# Recognition of a bacterial thioesterase by a nanobody

A binding site built mainly from β-strands poses a problem of mixed chemistry. On this bacterial thioesterase, aliphatic and aromatic side chains lie near basic residues and polar loops, and a partner must compensate for any hydrogen bonds to water that it displaces.

Target sequence: MFEKVIEPRVSETDGAGHINNTVIPVWFESGRDDIFRMFNPDLAFHDWHCVLLKMNVEYLAQLYYGKVVTVKTWISRIGNKSFEVYEEIHQGDSVCVKGRATYVNYHFDVQKSEPIPEHIREQLEAHLYDNKKTARE

Starting nanobody (VHH) sequence: ELQLVESGGGLVQAGGSLTVSCAASGDVDNILIVGWSRQAPGKERELVAEILSIGFPGYADTVKGRFTISRDNAKNTLYLQMNSLKPEDTAMYYCAALSVDNGIEYEHWGQGTQVTVSG

Predicted starting complex, target first:
Amino acid sequence: MFEKVIEPRVSETDGAGHINNTVIPVWFESGRDDIFRMFNPDLAFHDWHCVLLKMNVEYLAQLYYGKVVTVKTWISRIGNKSFEVYEEIHQGDSVCVKGRATYVNYHFDVQKSEPIPEHIREQLEAHLYDNKKTARE
Amino acid sequence: ELQLVESGGGLVQAGGSLTVSCAASGDVDNILIVGWSRQAPGKERELVAEILSIGFPGYADTVKGRFTISRDNAKNTLYLQMNSLKPEDTAMYYCAALSVDNGIEYEHWGQGTQVTVSG
């Protein structure tokens, strides 16, 4: 599990002190940097292999300006050429947003999807989401 | 359920061209990758061409520069334009898709369409 603390900006509000729902995909993306480093340790775009194909977002509670939020990020599925990220945004003791993102390992230079290399697969496996931990809540 | 139906196969002379089509129906919104694989008699299936759901194509080295994959999202139809055909391109051509539903990855295959290249 990866964790990132974000301080909401006033420009990210809907004018009433609630965080605008359109901000959430950007906050989720910021929580994925350690996954991107598994594929591209220097984050260089010429070698970029993580292609986002699909994202789902479920809004469960409002998020407010004036309090930090925590983005939590896991791996939820590892396929041959694809993987899924499971992600949550917390404020205080509440899970406010849940997300899922699907990535494919695609190499632009050879125009080809490739199997996830074994050394990267092992790193992804270390961060698998465990449903048993969340069932205690 | 996702269904894939190929068409457009046939007999063509070496150096000729042919377009094969794949109509997708059912759960098409869950497709991540769709493409073409081929199998000649006595050989394993090999990937020929693929396209990601966001439009990025991929090709096997053996067909680069001769084959072009494309799709029409309004019709849920995948195309493979095959130019400069060679006898070694003779195979059964299968449409295949990789999809994910409720966190489970599925591989779907059509029934195939025969392409025969005579020298």

All complexes described here were modeled, and all binding outcomes were predicted from them rather than measured. Each design was made from, and ranked against, the current lead, meaning the best design up to that point. Numbering is sequential along each chain, with no antibody scheme applied. Mutations always belong to the nanobody, whose binding loops are called CDR1, CDR2 and CDR3.

## 1. Val100Ala

With Val100Ala, binding was predicted to be comparable to that of the starting design. Valine in CDR3 had rested against target Arg77, whereas alanine only grazed target Arg77 and Lys54. Binder Glu105 gained packing against the same arginine, which may have offset the loss. The starting design remained the lead.

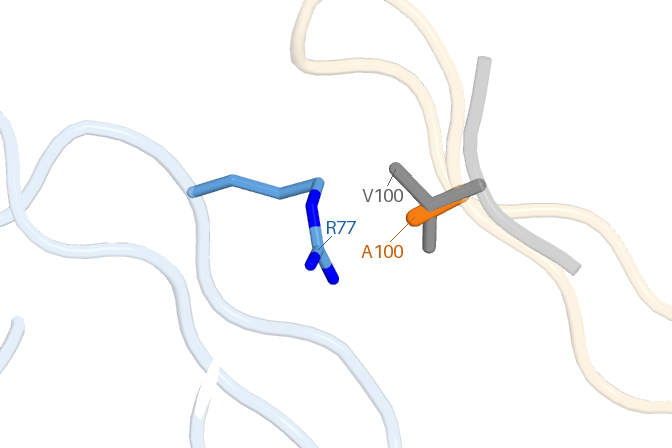
Val100Ala beside target Arg77, with the old side chain in gray, the new one in orange and the target in blue. Here and below, any dashes link polar atoms that lie close in one sampled model; the text follows the consensus of the predictions, so the two can differ.

## 2. Glu50Pro and Val100Ile

Glu50Pro was paired with Val100Ile, and predicted affinity improved. In CDR2, Glu50 had formed a salt bridge with target Lys81 and hydrogen bonds with target Ser113; proline exchanged these for packing against target Lys112. Ile100 kept the contact with target Arg77.

Elsewhere, binder Leu47 and Leu52 gained contacts with target Lys112 and Val104, respectively, and a backbone hydrogen bond to target Tyr106 passed from binder Pro57 to Phe56. Added nonpolar contact may have outweighed the lost polar bonds, although neither mutation was tested alone. Both were carried forward.

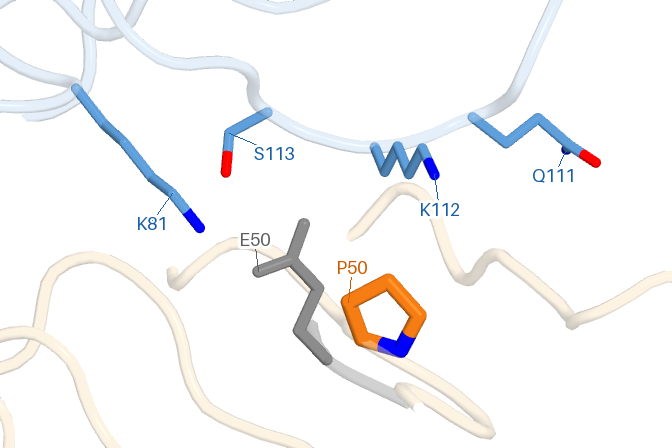
Glu50Pro with target Lys81, Gln111, Lys112 and Ser113.

## 3. Phe56Trp

Calculations indicated that Phe56Trp strongly disfavored complex formation. In CDR2, Phe56 had lain against target Tyr106 and Phe108, with its backbone hydrogen-bonded to the tyrosine. The variant could not be placed reliably on the target. The larger indole may not have fitted this lead's particular arrangement, and the mutation was set aside.

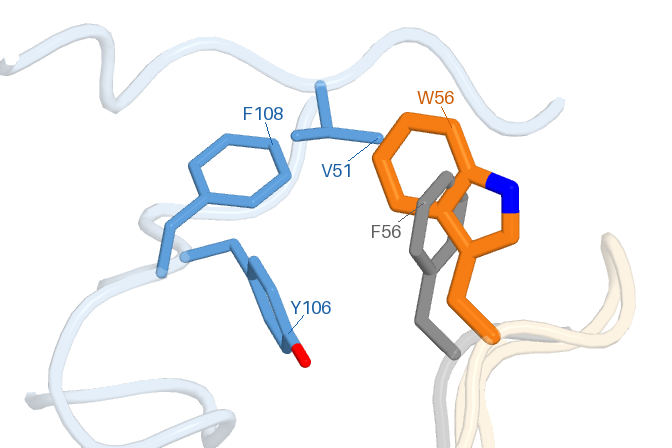
Phe56Trp with target Val51, Tyr106 and Phe108.

## 4. Pro50Tyr

Between Pro50Tyr and the current lead, predicted binding favored the lead by a wide margin. The compact proline had contacted target Lys112, but the tyrosine variant had no dependable binding geometry. A bulky aromatic ring plausibly crowded this part of the interface.

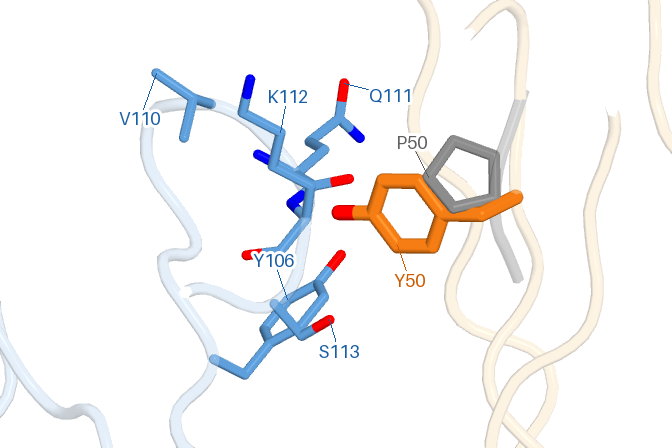
Pro50Tyr, laid onto the earlier design's pose, near target Tyr106, Gln111, Lys112 and Ser113.

## 5. Phe56Leu and Glu105Gly

The Phe56Leu and Glu105Gly mutations severely compromised predicted affinity, and neither was kept. In CDR3, Glu105 had nestled against target Gly79 and Asn80, hydrogen-bonding to the target backbone at Asn80, Lys81 and Ser82 and to the Ser82 hydroxyl. Glycine has no side chain to do this, while leucine removed the ring facing target Tyr106 and Phe108. No convincing complex emerged, and either loss could have been responsible.

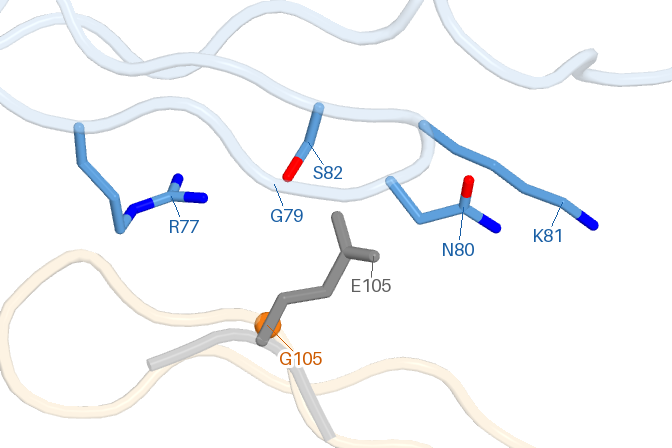
Glu105Gly, laid onto the earlier design's pose, near target Arg77 and Gly79 through Ser82.

## 6. Asp29Leu and Pro50Lys

With the current lead as the baseline, Asp29Leu and Pro50Lys sharply lowered computed affinity. Asp29 in CDR1 had only brushed target Lys54, and Pro50 had met target Lys112. Removing a negative charge and adding a positive one near these lysines may have been electrostatically costly, but the modeled complex was too uncertain to show this. The lead was unchanged.

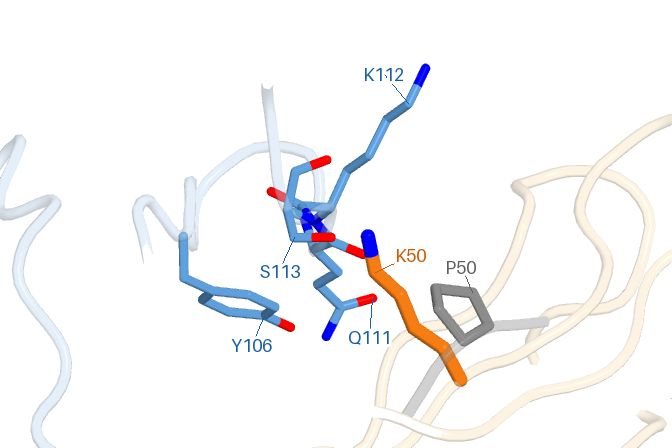
Pro50Lys with target Tyr106, Gln111, Lys112 and Ser113.

## 7. Leu32His and Ile100Leu

When Leu32His and Ile100Leu were introduced, binding was predicted to be far poorer. Leu32 in CDR1 had packed against target Leu53 and Thr102, and Ile100 against target Arg77. A polar imidazole may have suited the first patch badly, or altered branching may have disturbed the second. The variant lacked a well-defined orientation and was dropped.

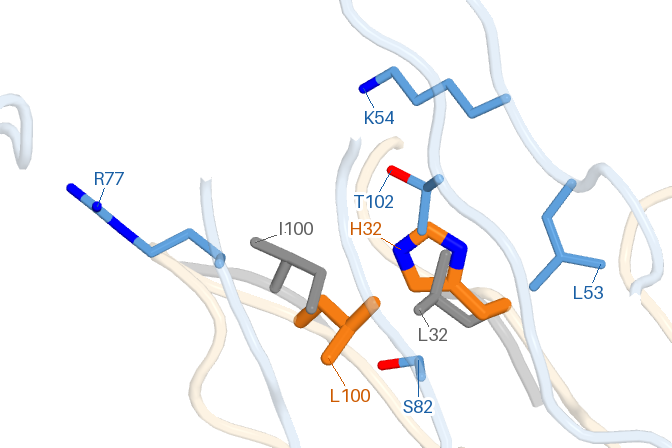
Leu32His and Ile100Leu with target Leu53, Arg77 and Thr102.

## 8. Gly103Met

Gly103Met was evaluated, and predicted affinity worsened greatly. This CDR3 glycine had made only glancing contact with target Arg77, yet the methionine variant could not be positioned with confidence. The contacts did not explain so large an effect, though crowding or altered loop shape was possible. Glycine was retained.

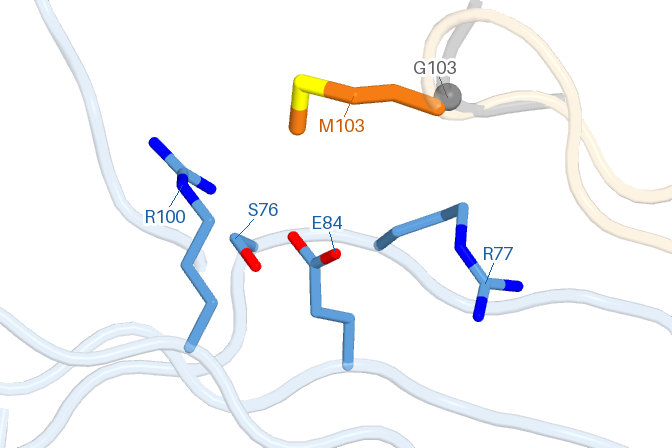
Gly103Met with target Ser76, Arg77, Glu84 and Arg100.

## 9. Val34Met

Calculations indicated that Val34Met favored complex formation. Neither side chain at this CDR1 position made persistent contact with the target, so direct recognition did not account for the gain. Methionine may have adjusted packing within the nanobody and thus the presentation of its loops. This design became the lead.

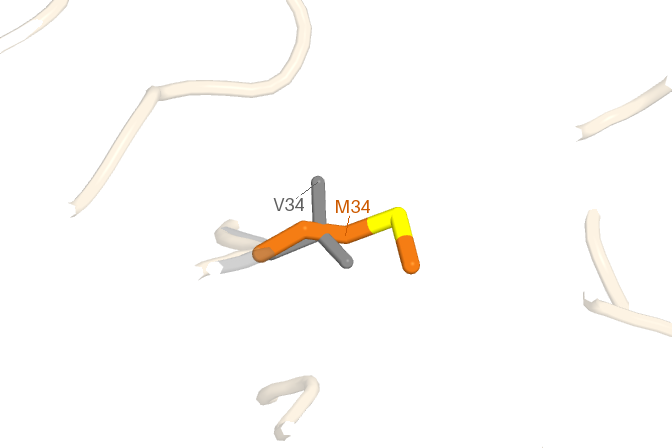
Val34Met, with no target residue close enough to be drawn.

## 10. Leu32Gly and Ile100Tyr

Set against Leu32Gly with Ile100Tyr, the current lead held a large advantage in predicted binding and was retained. Glycine deleted the side chain that had covered target Leu53, Thr102 and Val104, while tyrosine added bulk where isoleucine had met target Arg77. No reliable complex resulted, and lost packing could not be distinguished from crowding as the cause.

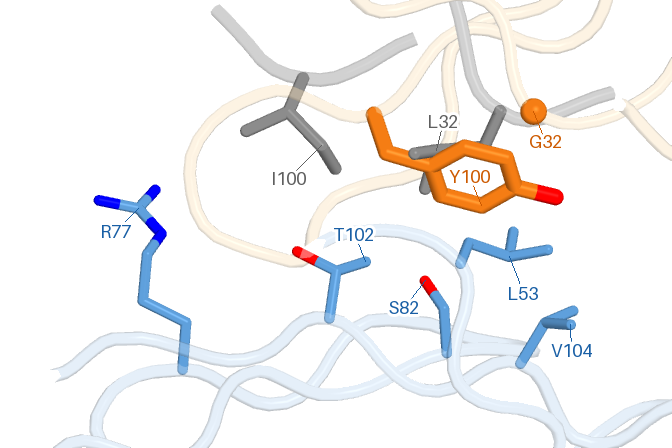
Leu32Gly and Ile100Tyr with target Leu53, Arg77, Thr102 and Val104.

## 11. Pro50Glu, Phe56Trp, Ser99Ala and Ile100Val

Together, Pro50Glu, Phe56Trp, Ser99Ala and Ile100Val boosted predicted affinity, and all four were carried forward. Glu50 gave up proline's contact with target Lys112 and restored hydrogen bonds to the backbone and side chain of target Ser113. Phe56 had only skimmed target Val51 and Tyr106 in the preceding lead, whereas tryptophan packed against both and against Phe108. Position 99 in CDR3 made no lasting contact before or after, Val100 stayed against target Arg77, and binder Pro57 lost a backbone hydrogen bond to target Gln111.

The same tryptophan had fared very badly in design 3. Its effect therefore appeared to depend on the surrounding sequence, perhaps on position 50, although no single mutation could be credited here.

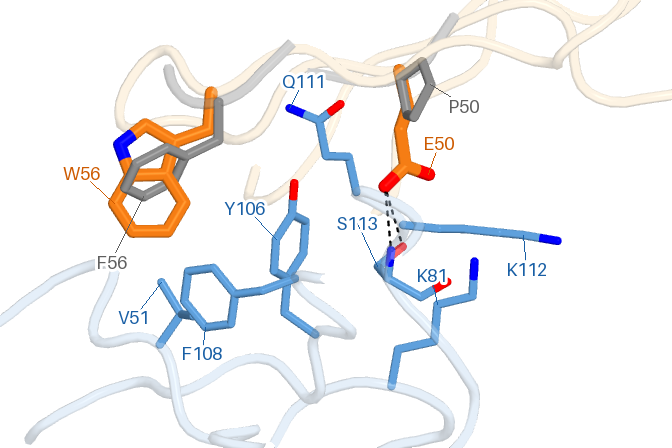
Phe56Trp and Pro50Glu with target Val51, Tyr106, Phe108, Lys112 and Ser113.

## 12. Ile33Val

Relative to the current lead, Ile33Val kept computed affinity about at baseline. Both side chains at this CDR1 position lightly touched target Val104 and Ser113, suggesting that isoleucine's extra carbon contributed little. Binder Glu50 gained packing against target Lys112, and binder Pro57 recovered its hydrogen bond to target Gln111, without evident benefit. Isoleucine was kept.

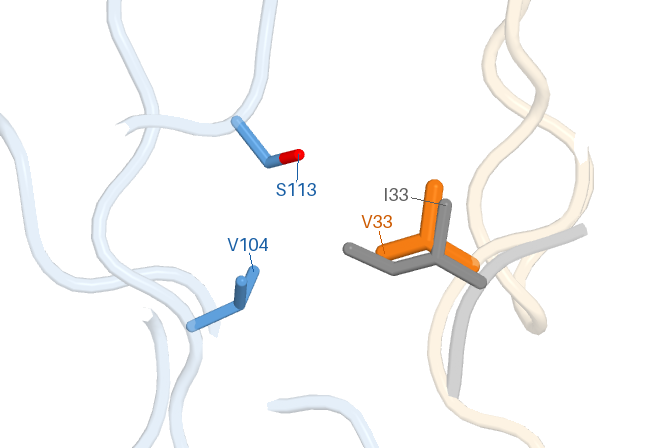
Ile33Val with target Val104 and Ser113.

## 13. Gly103Gln and Glu105Ser

With Gly103Gln and Glu105Ser in place, binding was expected to be much poorer. Where glycine had grazed target Arg77, glutamine also brushed target Glu84 and Arg100. Serine packed against and hydrogen-bonded to target Arg77, but glutamate's network with the target segment from Gly79 to Ser82 disappeared.

Binder Leu52 and Leu98 also lost packing against target Val104 and Lys81, respectively. New contacts from binder Glu50, including a salt bridge to target Lys81, apparently did not compensate. The lost network was a plausible cause, though not an isolated one, and the lead stood.

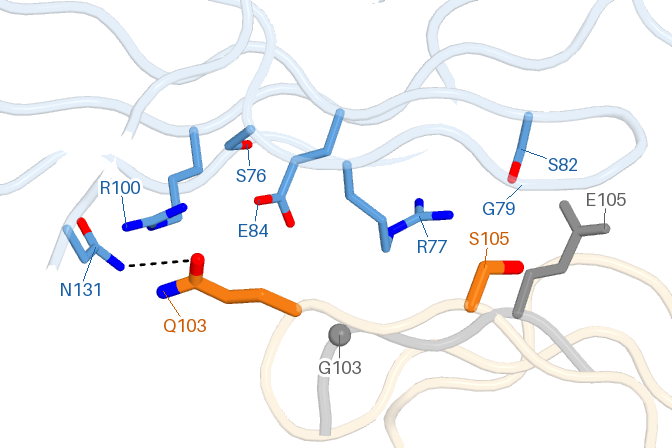
Gly103Gln and Glu105Ser with target Arg77, Gly79, Ser82, Glu84 and Arg100.

## 14. Ser53Tyr and Gly103Asp

Ser53Tyr was combined with Gly103Asp, and predicted affinity fell steeply. Tyrosine in CDR2, like serine before it, scarcely reached target Leu53. Aspartate engaged target Arg77 more closely than glycine had, but brought its negative charge near target Glu84, which may have repelled it. Binder Asn30 lost a hydrogen bond to target Lys54, and binder Leu52 its packing against target Val104. Neither mutation was kept.

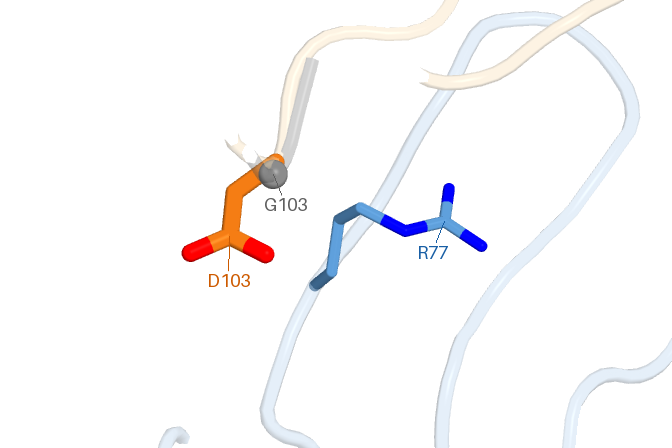
Gly103Asp beside target Arg77.

## 15. Leu52Trp and Trp56Ile

By calculation, Leu52Trp with Trp56Ile strongly disfavored complex formation. In CDR2, Leu52 had fitted against target Leu53, Val104 and Tyr106, and Trp56 against target Val51, Tyr106 and Phe108. The variant yielded no trustworthy arrangement and was discarded. Both positions remained hydrophobic, suggesting that the distribution of bulk mattered as well as nonpolar character.

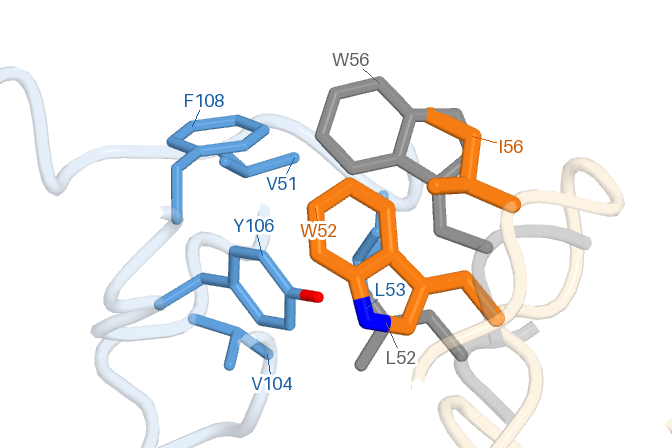
Leu52Trp and Trp56Ile with target Val51, Leu53, Val104, Tyr106 and Phe108.

## 16. Gly103Asn

Gly103Asn and the current lead were roughly tied in predicted binding, so the lead stayed. Asparagine turned a marginal contact with target Arg77 into closer packing. Being shorter than methionine or glutamine and lacking aspartate's charge, it may have avoided both crowding and repulsion.

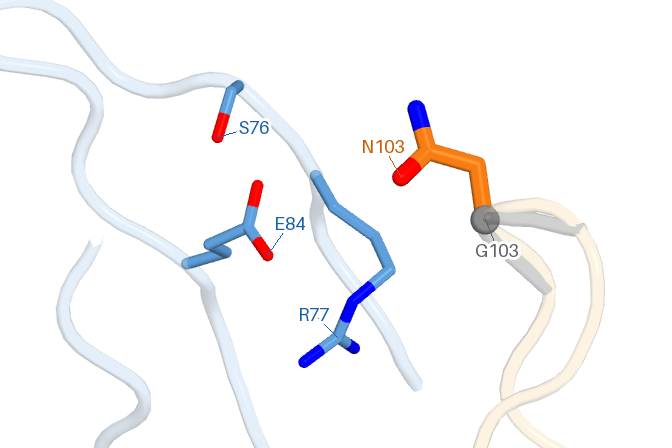
Gly103Asn with target Ser76, Arg77 and Glu84.

## 17. Leu32Ser, Ile33Asp, Ser53Trp and Val100Glu

The Leu32Ser, Ile33Asp, Ser53Trp and Val100Glu mutations greatly weakened predicted affinity and were not adopted. In the lead, Leu32 had rested on target Leu53 and Thr102, and Val100 on target Arg77, while binder Ile33 and Ser53 made only light contacts. Replacing three nonpolar side chains with polar or charged ones probably made burial costlier, and tryptophan added bulk. With no credible complex, these explanations remained tentative.

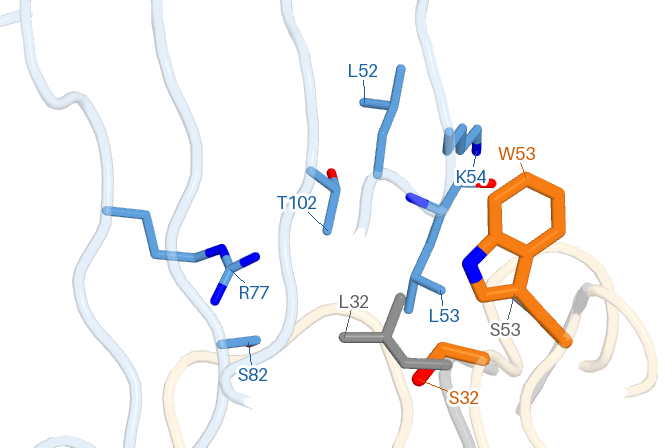
Leu32Ser and Ser53Trp, laid onto the earlier design's pose, near target Leu53, Lys54 and Thr102.

## The final design and the preferences of the site

Design 11 ranked best overall, with a confidently modeled interface and far better predicted binding than the start. Because positions 50 and 100 had reverted, its net changes were Val34Met, Phe56Trp and Ser99Ala.

Final nanobody sequence: ELQLVESGGGLVQAGGSLTVSCAASGDVDNILIMGWSRQAPGKERELVAEILSIGWPGYADTVKGRFTISRDNAKNTLYLQMNSLKPEDTAMYYCAALAVDNGIEYEHWGQGTQVTVSG

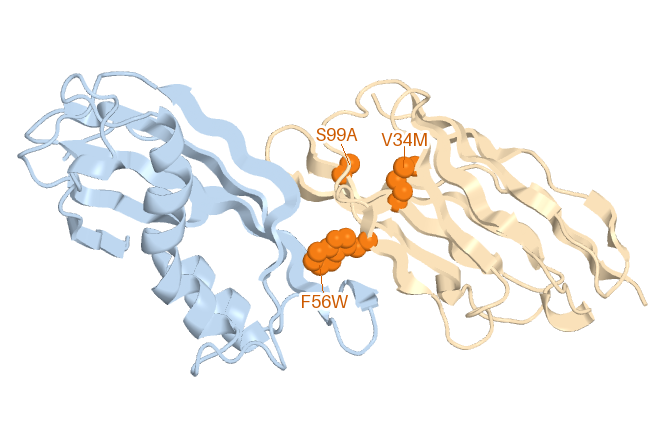
The final complex, with the target in pale blue, the binder in pale orange and side chains that differ from the start as orange spheres.

The predictions favored a fitted nonpolar surface over the target's strands. Binder Leu32, Leu52 and Ile54 gathered around target Leu53, while an aromatic residue at binder position 56 covered target Val51, Tyr106 and Phe108. A modest aliphatic side chain at binder position 100 suited target Arg77, binder Leu98 lay against target Lys81, and binder Met34 helped without steady contact.

Polar groups completed the favored interface. Binder Glu105 engaged the target backbone from Asn80 to Ser82, and binder Asn30 hydrogen-bonded to target Lys54. Binder Glu50 bonded to target Ser113, although proline also served at that position in leads carrying Phe56.

The clearest binder substitutions to avoid were tyrosine at 50, methionine at 103, and tryptophan at 56 introduced alone into the Pro50 lead of design 2. Evidence from combined mutations also argued against replacing Leu32 or Glu105, moving bulk from position 56 to 52, or placing lysine at 50. At binder position 103, the predictions favored a small, uncharged residue, either glycine or asparagine.